# Fitting a helical minibinder to a phosphohistidine phosphatase

This site on a Desulfobulbales phosphohistidine phosphatase poses a mixed chemical problem. Arginines and lysines share the surface with acidic residues and with loops bearing methionine and aromatic rings, so a binder must deal with both signs of charge while covering nonpolar patches.

Target sequence: MRRLYLIRHAKSSWAEAGLDDFDRPLNHRGKADAPFMGRRLSGHGVRPDLIVASPAKRARKTARIIAEALGFAEKSIHLDSALYMAEVPALLETIAGVPDSTEELALVGHNYGITDLAEWLTGRSIGNIPTCGAVGIEFDCRSWSELKEGSGRLLFFDYPKKHSGRE

Starting minibinder, with 73 residues and two helices: MKLTKRERRRQRRALMRRNRKRIKANYELLQRKLDEAKQAGEEPDIDEIEDILDNLNFAIQRLLKLMEEDAKD

Co-folded model of the target and the binder:
């Protein structure tokens, strides 16, 4: 069994005009949501062997905060520029390159690529993964290069606002 | 396996169409959320608006990049 976790970066700041999109930081809400979701993922039993993140500032920071909550060493996070602005084909190509010794893989990236990938892999309608939202998917596969449409079983879909005002 | 040049172009243009649809859908969703808040006499949900804007911004950036790549082909 292999597990894939698709994580959208946390909420980013629009405060600074003139920043390149790549360099936009997390806003205050995003900095609160990321450790919260790190605890939620820990509660779902998420224990990644490998974390691959977009190098965009907001995704990189989200990955670091979540890694800390999961006990994953920050310096072991792999940054892959192919994940920035990635759509399904590029995401699948990145996943196919992951060593087969990896049992639990987390990707930290951007919409709409991660929403589309989650829907393609599970055959389930998700619509939109909100910022800092996460989808867990399980596969009975021999290799990361063999993921197919509809081959994944949805384990969870969780996000910060699901819990606001109700806890 | 690697895609042929024709297959890459076809995939690229499919992604362009998908991003155009997403731009339109997010714009319409934004208008609907603003109208709903106005009708209810309430402030719009800022978290929801910002999420729509982030999705819209990325779809626009992806479409522009894909168009640039398509012009080079």
């Amino acid at each position: 069994m292999r597990r894939l976790y698709l994580i959208r970066h946390a909420k980013s700041s629009w405060a600074e005009a003139g920043l390149d999109d790549f360099d936009r930081p997390l806003n205050h809400r995003g900095k609160a949501d990321a450790p919260f979701m790190g605890r939620r993922l820990s509660g779902h039993g998420v224990r990644p062997d490998l974390i691959v993140a977009s190098p965009a500032k907001r995704a990189r920071k989200t990955a670091r905060i979540i890694a800390e909550a999961l006990g994953f060493a920050e310096k072991s996070i792999h940054l892959d520029s192919a994940l920035y602005m990635a759509e399904v084909p590029a995401l699948l190509e990145t996943i196919a390159g992951v060593p087969d010794s990896t049992e639990e893989l987390a990707l930290v990236g951007h919409n709409y690529g991660i929403t589309d990938l989650a829907e393609w892999l599970t055959g389930r309608s998700i619509g939109n993964i909100p910022t800092c939202g996460a989808v867990g998917i399980e596969f009975d596969c021999r290799s990361w290069s063999e993921l197919k449409e509809g081959s994944g079983r949805l384990l969870f879909f969780d996000y910060p606002k699901k819990h606001s005002g109700r806890e | 396996m690697k895609l042929t040049k024709r297959e890459r172009r076809r995939q690229r243009r499919a992604l362009m169409r998908r991003n155009r649809k997403r731009i339109k859908a997010n714009y319409e969703l934004l208008q609907r959320k603003l109208d709903e808040a106005k009708q209810a006499g309430e402030e719009p949900d800022i978290d929801e608006i910002e999420d729509i804007l982030d999705n819209l911004n990325f779809a626009i950036q992806r479409l522009l990049k894909l168009m640039e790549e398509d012009a080079k082909d």

All structures and binding outcomes here come from computation, and none from measurement. Each step mutates the template, meaning the best design so far, and its mutations carry forward only if the variant replaces that template.

## Helix 2 and the target's loops

Step 1 changes arginine 18 to phenylalanine in helix 1 and asparagine 55 to tyrosine in helix 2. Arg18 forms a salt bridge with target Asp116, while Asn55 hydrogen-bonds to target Arg8, Asn111 and Asn128 and rests against Tyr112. Calculations indicate that the pair strongly disfavors complex formation. No reliable pose emerges; plausibly, the large rings cannot replace those polar contacts.

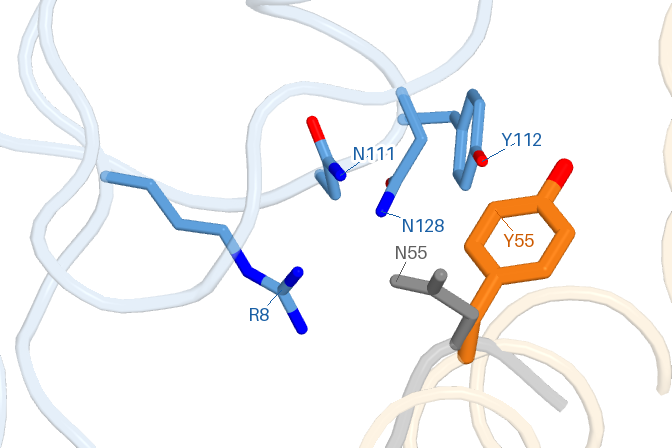
Asparagine 55 to tyrosine, with the old side chain gray, the new one orange, and target Arg8, Asn111, Tyr112 and Asn128 blue. Throughout, dashed lines are the polar contacts of just the one model drawn; only those that persist from model to model count as bonds in the text.

Step 2 changes glutamate 50 to asparagine and aspartate 51 to alanine in helix 2. Glu50 grazes target Lys11 and Asn27; Asp51 pairs with target Arg8 and hydrogen-bonds to Asn128. This binder is predicted to underperform the template badly. It cannot be placed with confidence, perhaps because two negative charges vanish beside a basic patch.

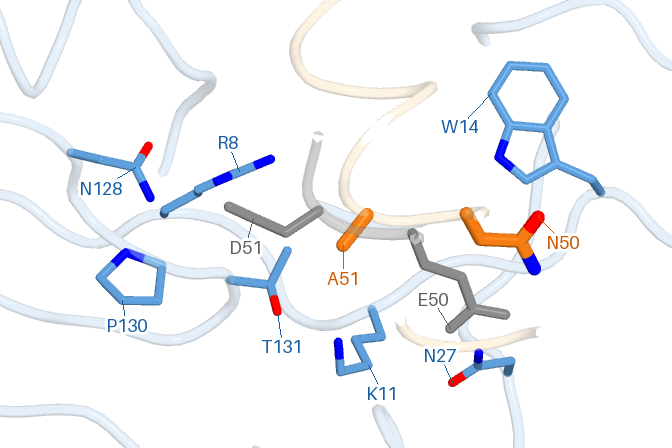
Glutamate 50 to asparagine and aspartate 51 to alanine, near target Arg8, Lys11, Asn27 and Asn128.

Step 3 changes arginine 62 to glutamate and leucine 66 to phenylalanine, further along helix 2. Arg62 hydrogen-bonds to the backbone of target Met85 and forms a salt bridge with Glu87, which binder Leu66 only brushes. The computed verdict is strongly destabilizing for binding. The pose is uncertain, but repulsion from target Glu87 is a reasonable suspect.

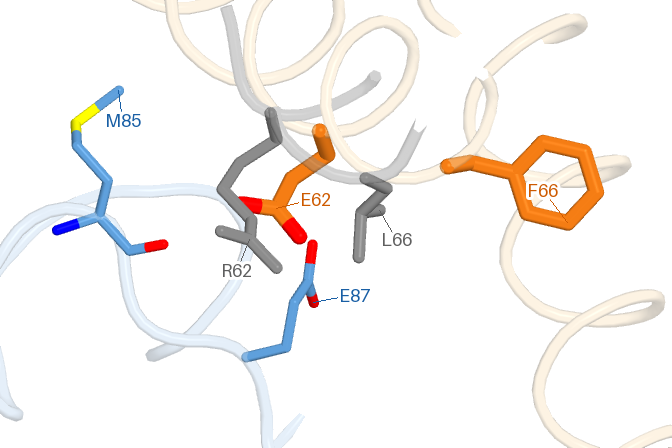
Arginine 62 to glutamate and leucine 66 to phenylalanine, beside target Met85 and Glu87.

Step 4 changes phenylalanine 58 to tyrosine and glutamine 61 to tyrosine in helix 2. Phe58 lies against target Met85 and Asn111, and Gln61 against target Asp21 and Met85. Predicted affinity increases greatly, and the variant becomes the template. Tyr58 keeps the old packing, extends it to target Ala86 and Tyr112, and hydrogen-bonds to the backbones of Ala86 and Gly113. Binder Tyr61 covers target Tyr84 and Met85. An anchored hydroxyl and broader aromatic packing may both contribute.

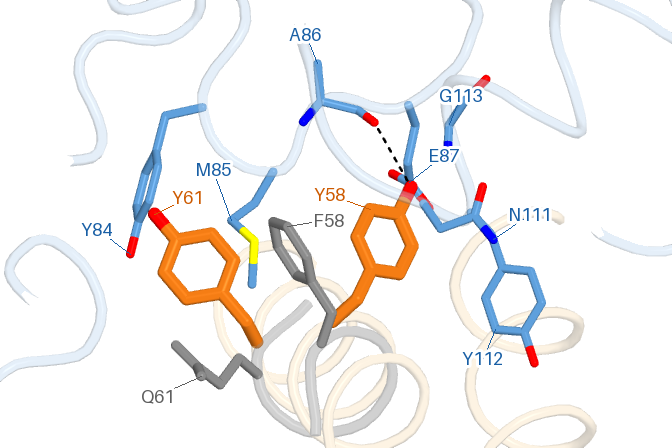
Phenylalanine 58 and glutamine 61 to tyrosine, among target Tyr84, Met85, Ala86, Asn111 and Gly113.

Step 5 changes leucine 15 to isoleucine and aspartate 51 to tyrosine. Leu15, in helix 1, touches target Glu87, and Asp51 pairs with target Arg8. The mutations sharply weaken modelled binding. No dependable pose remains, and as in step 2, losing the carboxylate at position 51 is a possible cause.

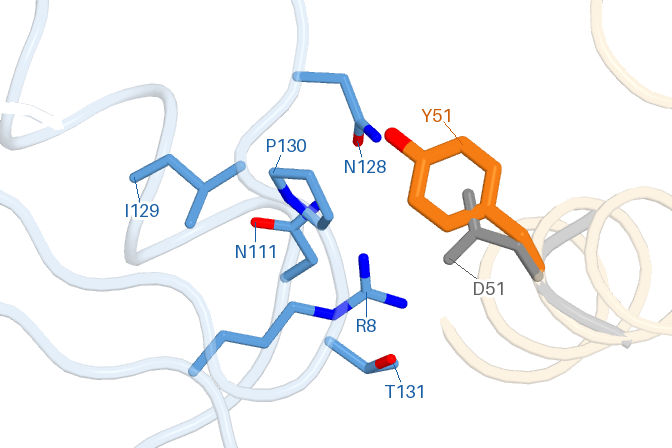
Aspartate 51 to tyrosine, overlaid on the earlier pose near target Arg8, Asn111 and Asn128.

Step 6 changes asparagine 55 to glutamine and tyrosine 58 to tryptophan. Asn55 now rests on target Tyr112, while Tyr58 bonds to the backbones of target Ala86 and Gly113. The prediction is a severely impaired binder. Gln55 preserves its contact, but Trp58 bonds instead to the backbones of target Met85 and Asn111, and binder Arg62 stops packing against Met85. The larger indole probably fits less well between these loops.

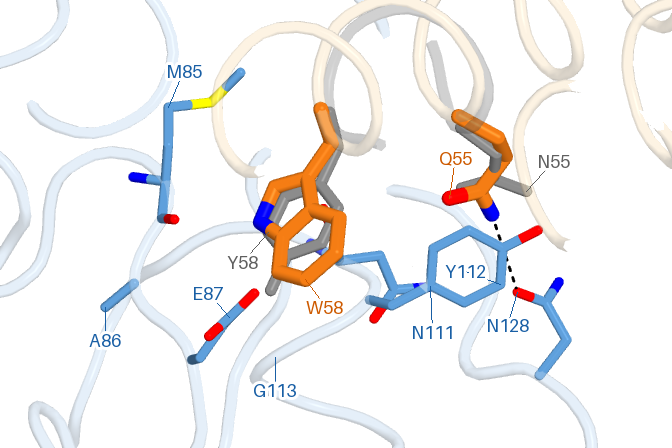
Asparagine 55 to glutamine and tyrosine 58 to tryptophan, among target Met85, Ala86, Asn111 and Tyr112.

## The basic pocket and the patch around target Met85

Step 7 changes aspartate 54 to isoleucine and tyrosine 61 to leucine. Asp54, in helix 2, forms salt bridges with target Arg8 and Arg24; Tyr61 covers target Tyr84 and Met85. Calculations indicate that the pair disfavors complex formation. The pose shifts, Ile54 meets target Trp14, and Leu61 finds no lasting partner. The new nonpolar contact apparently cannot repay the losses.

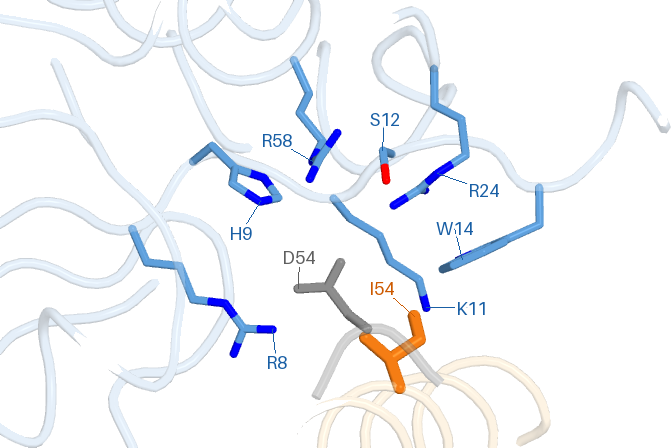
Aspartate 54 to isoleucine, near target Arg8, Trp14 and Arg24.

Step 8 changes alanine 40 to asparagine and returns tyrosine 61 to glutamine. Ala40, in helix 1, has no steady target contact, whereas Tyr61 lies on target Tyr84 and Met85. This binder is expected to fall far short of the template. Asn40 also lacks a partner, and Gln61 merely skims target Asp21. Lost ring packing is the likelier cause, although asparagine could also unsettle the helix.

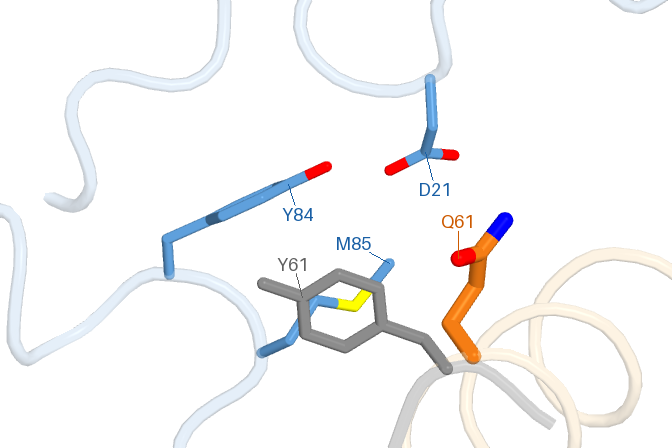
Tyrosine 61 to glutamine, beside target Asp21, Tyr84 and Met85.

Step 9 changes asparagine 19 to tyrosine and aspartate 54 to leucine. Asn19, in helix 1, hydrogen-bonds to target Glu87, and Asp54 bridges target Arg8 and Arg24. The modelled effect on binding is strongly destabilizing. Tyr19 retains the hydrogen bond and reaches target Tyr112, while Leu54 leans on target Trp14. Depriving the arginines of this counter-charge probably outweighs the added packing.

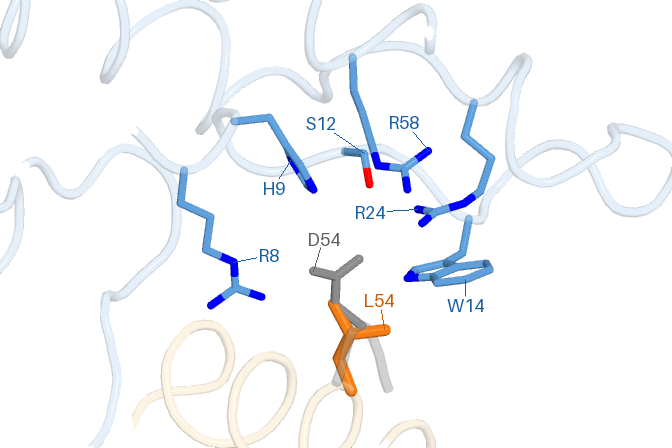
Aspartate 54 to leucine, near target Arg8, Trp14 and Arg24.

Step 10 changes arginine 62 to phenylalanine and leucine 66 to tyrosine. Arg62 touches target Met85 and pairs with Glu87, which binder Leu66 grazes. Predicted affinity decreases steeply. Phe62 contacts both target residues and Tyr66 hydrogen-bonds to Glu87, but binder Leu15 and Asn19 lose Glu87, and Tyr61 loses target Tyr84. The added rings may displace their neighbors.

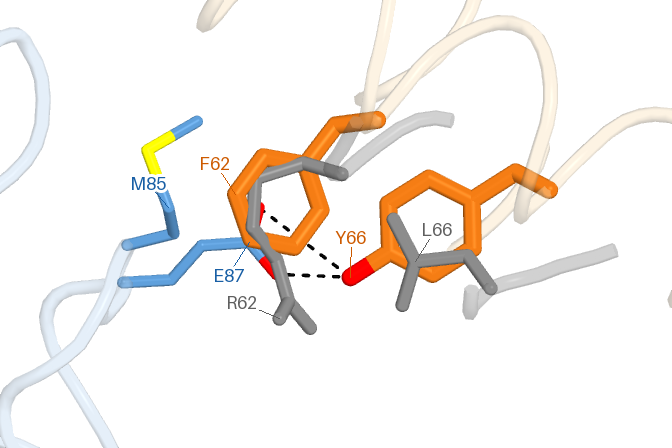
Arginine 62 to phenylalanine and leucine 66 to tyrosine, beside target Met85 and Glu87.

Step 11 changes arginine 18 to glutamate and asparagine 57 to glutamate. Arg18 pairs with target Asp116; Asn57, in helix 2, touches target Trp14 and hydrogen-bonds to Asp21. The mutations greatly weaken computed binding. Glu18 holds no steady contact. Glu57 gains a salt bridge with target Arg24 but sits close to Asp21, so repulsion may compound the lost helix 1 bridge.

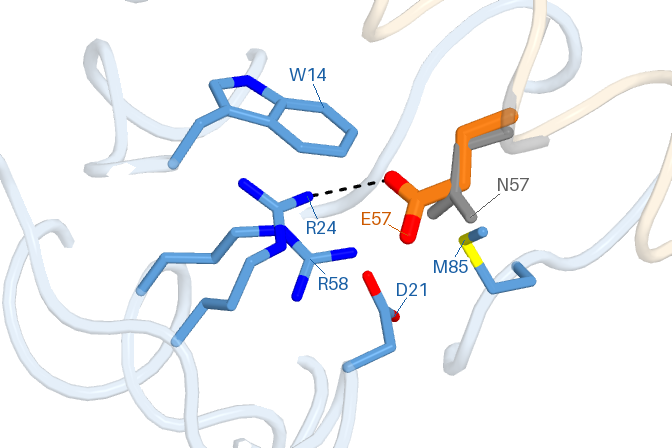
Asparagine 57 to glutamate, among target Trp14, Asp21, Arg24 and Met85.

Step 12 changes aspartate 54 to leucine and tyrosine 61 to tryptophan. Asp54 engages target Arg8 and Arg24, and Tyr61 engages target Tyr84 and Met85. The variant is predicted to be a much poorer binder. With no trustworthy pose, the cause is unclear, though the result echoes the other replacements of Asp54.

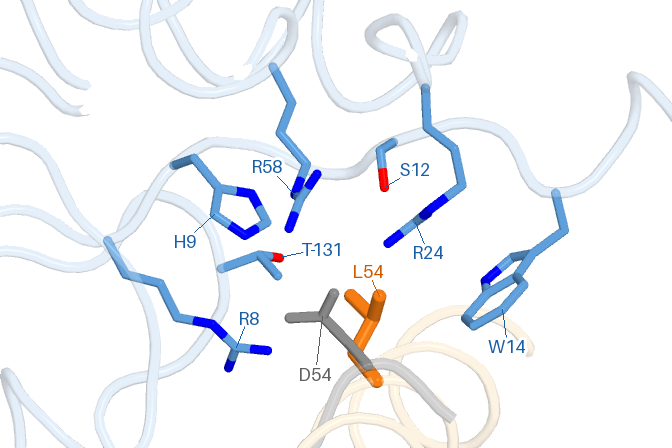
Aspartate 54 to leucine, with target Arg8, His9, Trp14 and Arg24.

Step 13 changes aspartate 51 to tryptophan and leucine 66 to arginine. Asp51 pairs with target Arg8, and Leu66 lightly touches target Glu87. Calculations indicate that complex formation is strongly disfavored. The binder finds no convincing placement, suggesting that any attraction between Arg66 and target Glu87 cannot offset trading a small acid for a bulky ring.

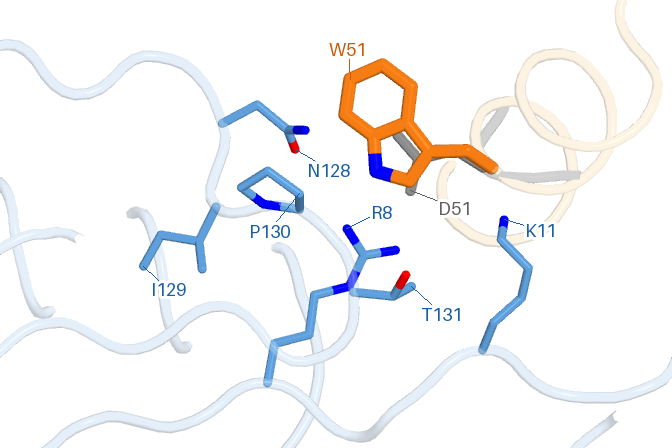
Aspartate 51 to tryptophan, overlaid on the earlier pose near target Arg8, Lys11 and Asn128.

Step 14 changes leucine 53 to phenylalanine and tyrosine 61 to aspartate in helix 2. Leu53 rests on target Trp14, and Tyr61 on target Tyr84 and Met85. In the model, this binder trails the template by a wide margin. Neither new residue keeps steady contact, and binder Leu15 and Asn19 release target Glu87. Losing packing on both patches probably explains the decline.

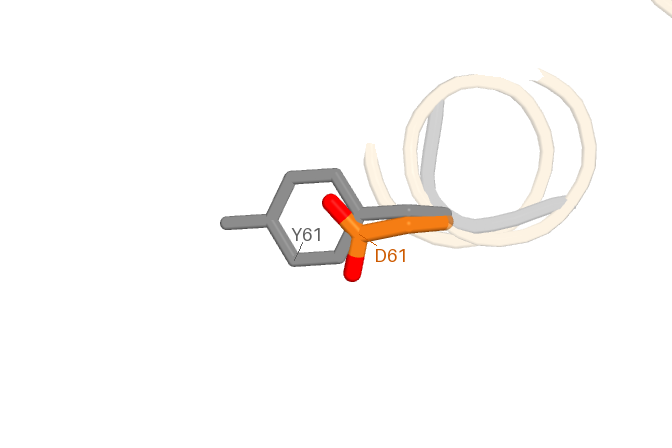
Tyrosine 61 to aspartate, with the old binder overlaid on the new pose and no target residue close enough to draw.

## The acidic residues and the loop around target Tyr112

Step 15 changes asparagine 57 to alanine and arginine 62 to serine. Asn57 contacts target Trp14 and Asp21; Arg62 touches target Met85 and pairs with Glu87. The computed verdict is stabilizing for binding, and both mutations enter the template. Ala57 only brushes the target, while Ser62 and Tyr58 now hydrogen-bond to target Glu87. Leu15 gains contact with target Pro89, and Glu50 with target Lys11. Smaller side chains may let the helices settle more comfortably, even at the cost of a salt bridge.

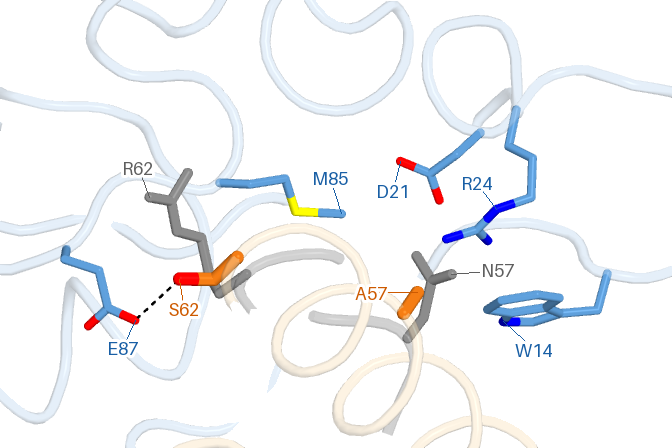
Asparagine 57 to alanine and arginine 62 to serine, near target Trp14, Asp21, Met85 and Glu87.

Step 16 changes alanine 14 to glycine and asparagine 55 to histidine. Ala14, in helix 1, has no steady partner, and Asn55 touches target Tyr112. Predicted affinity increases, making this variant the template. Gly14 stays out of contact, while His55 packs against target Asn111 and Tyr112 and hydrogen-bonds to Asn111. Binder Asp51 switches from target Lys11 to Arg8, Tyr61 trades target Tyr84 for Asp21, and binder Lys65 bonds to the Tyr84 backbone. A compact polar ring seems to suit this loop, although glycine's share is unresolved.

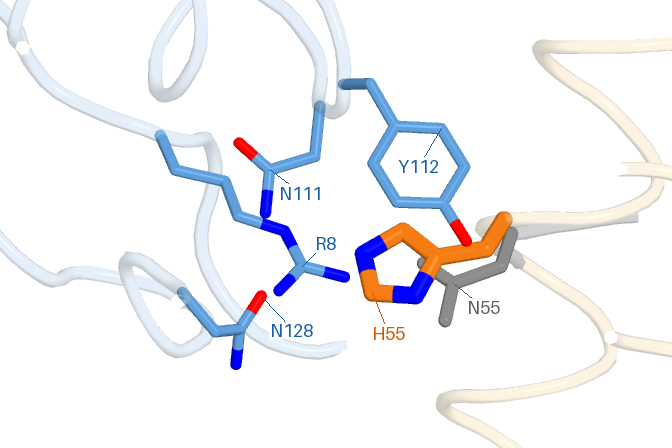
Asparagine 55 to histidine, among target Arg8, Asn111, Tyr112 and Asn128.

Step 17 changes the binder's arginine 8 to tyrosine and glutamine 11 to leucine in helix 1. The arginine grazes target Glu93, and Gln11 rests on target Pro89. Modelled binding weakens greatly. Both new residues touch Pro89 and Leu11 adds target Val88, but binder Leu15 loses target Glu87 and Pro89, and Asn19 loses its bond to Glu87. The new packing may draw helix 1 out of position.

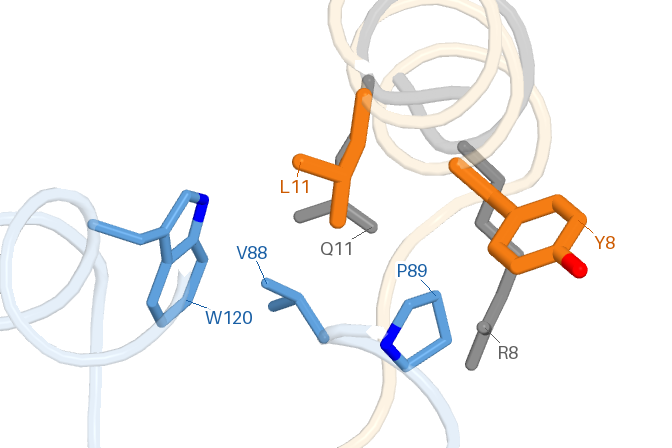
Arginine 8 to tyrosine and glutamine 11 to leucine, with the old binder overlaid on the new pose near target Val88, Pro89 and Trp120.

Step 18 changes arginine 18 to methionine and returns histidine 55 to asparagine. Arg18 bridges target Glu87 and Asp116, and His55 engages target Asn111 and Tyr112. The prediction is an impaired binder. Met18 has no lasting contact, Asn55 keeps only Tyr112, and the neighboring rearrangements of step 16 reverse. Both the missing charge and the missing ring may matter.

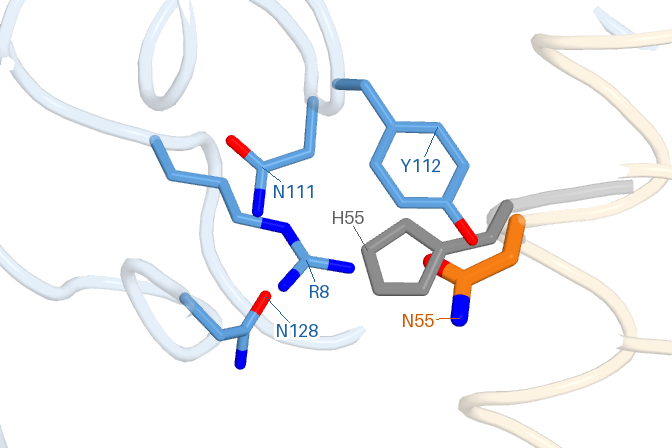
Histidine 55 to asparagine, among target Arg8, Asn111, Tyr112 and Asn128.

## The whole interface

The best design overall is the template from step 16, combining the mutations of steps 4, 15 and 16. Its interface is modelled with confidence, and it is predicted to bind far better than the start.

Final sequence: MKLTKRERRRQRRGLMRRNRKRIKANYELLQRKLDEAKQAGEEPDIDEIEDILDHLAYAIYSLLKLMEEDAKD

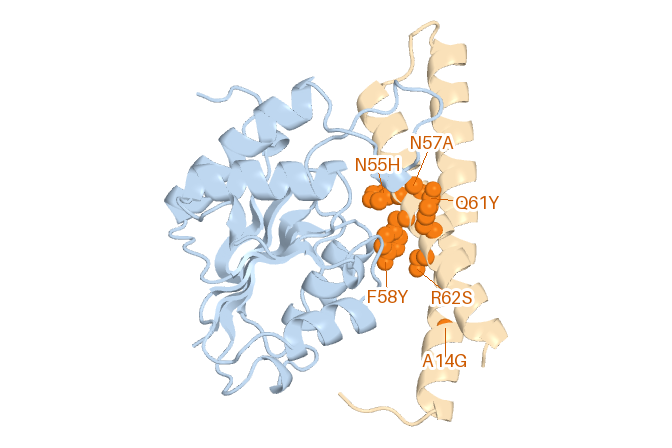
The final complex, with the target pale blue, the binder pale orange and side chains that differ from the start as orange spheres.

The predictions favor a helix 2 that presents acids, then rings. Binder Asp51 and Asp54 meet target Arg8, with Asp54 also reaching Arg24. Histidine at 55 suits target Asn111 and Tyr112. Tyrosine at 58 combines packing with hydrogen bonds to the target backbone, and tyrosine at 61 covers target Met85. Beside them, small residues are favored together, alanine at 57 and serine at 62. On helix 1, the favored design keeps Arg18 and Arg22 against target Asp116, and Leu15 and Asn19 against target Glu87.

The predictions argue against uncharged replacements at binder positions 51 and 54, tryptophan at 58, giving up Tyr61 or Arg18, acids at 57 or 62, and added rings at 62 and 66. Extra packing also appears unhelpful when it costs helix 1 its hold on target Glu87. Because every step pairs two mutations, each preference for a single position remains an inference.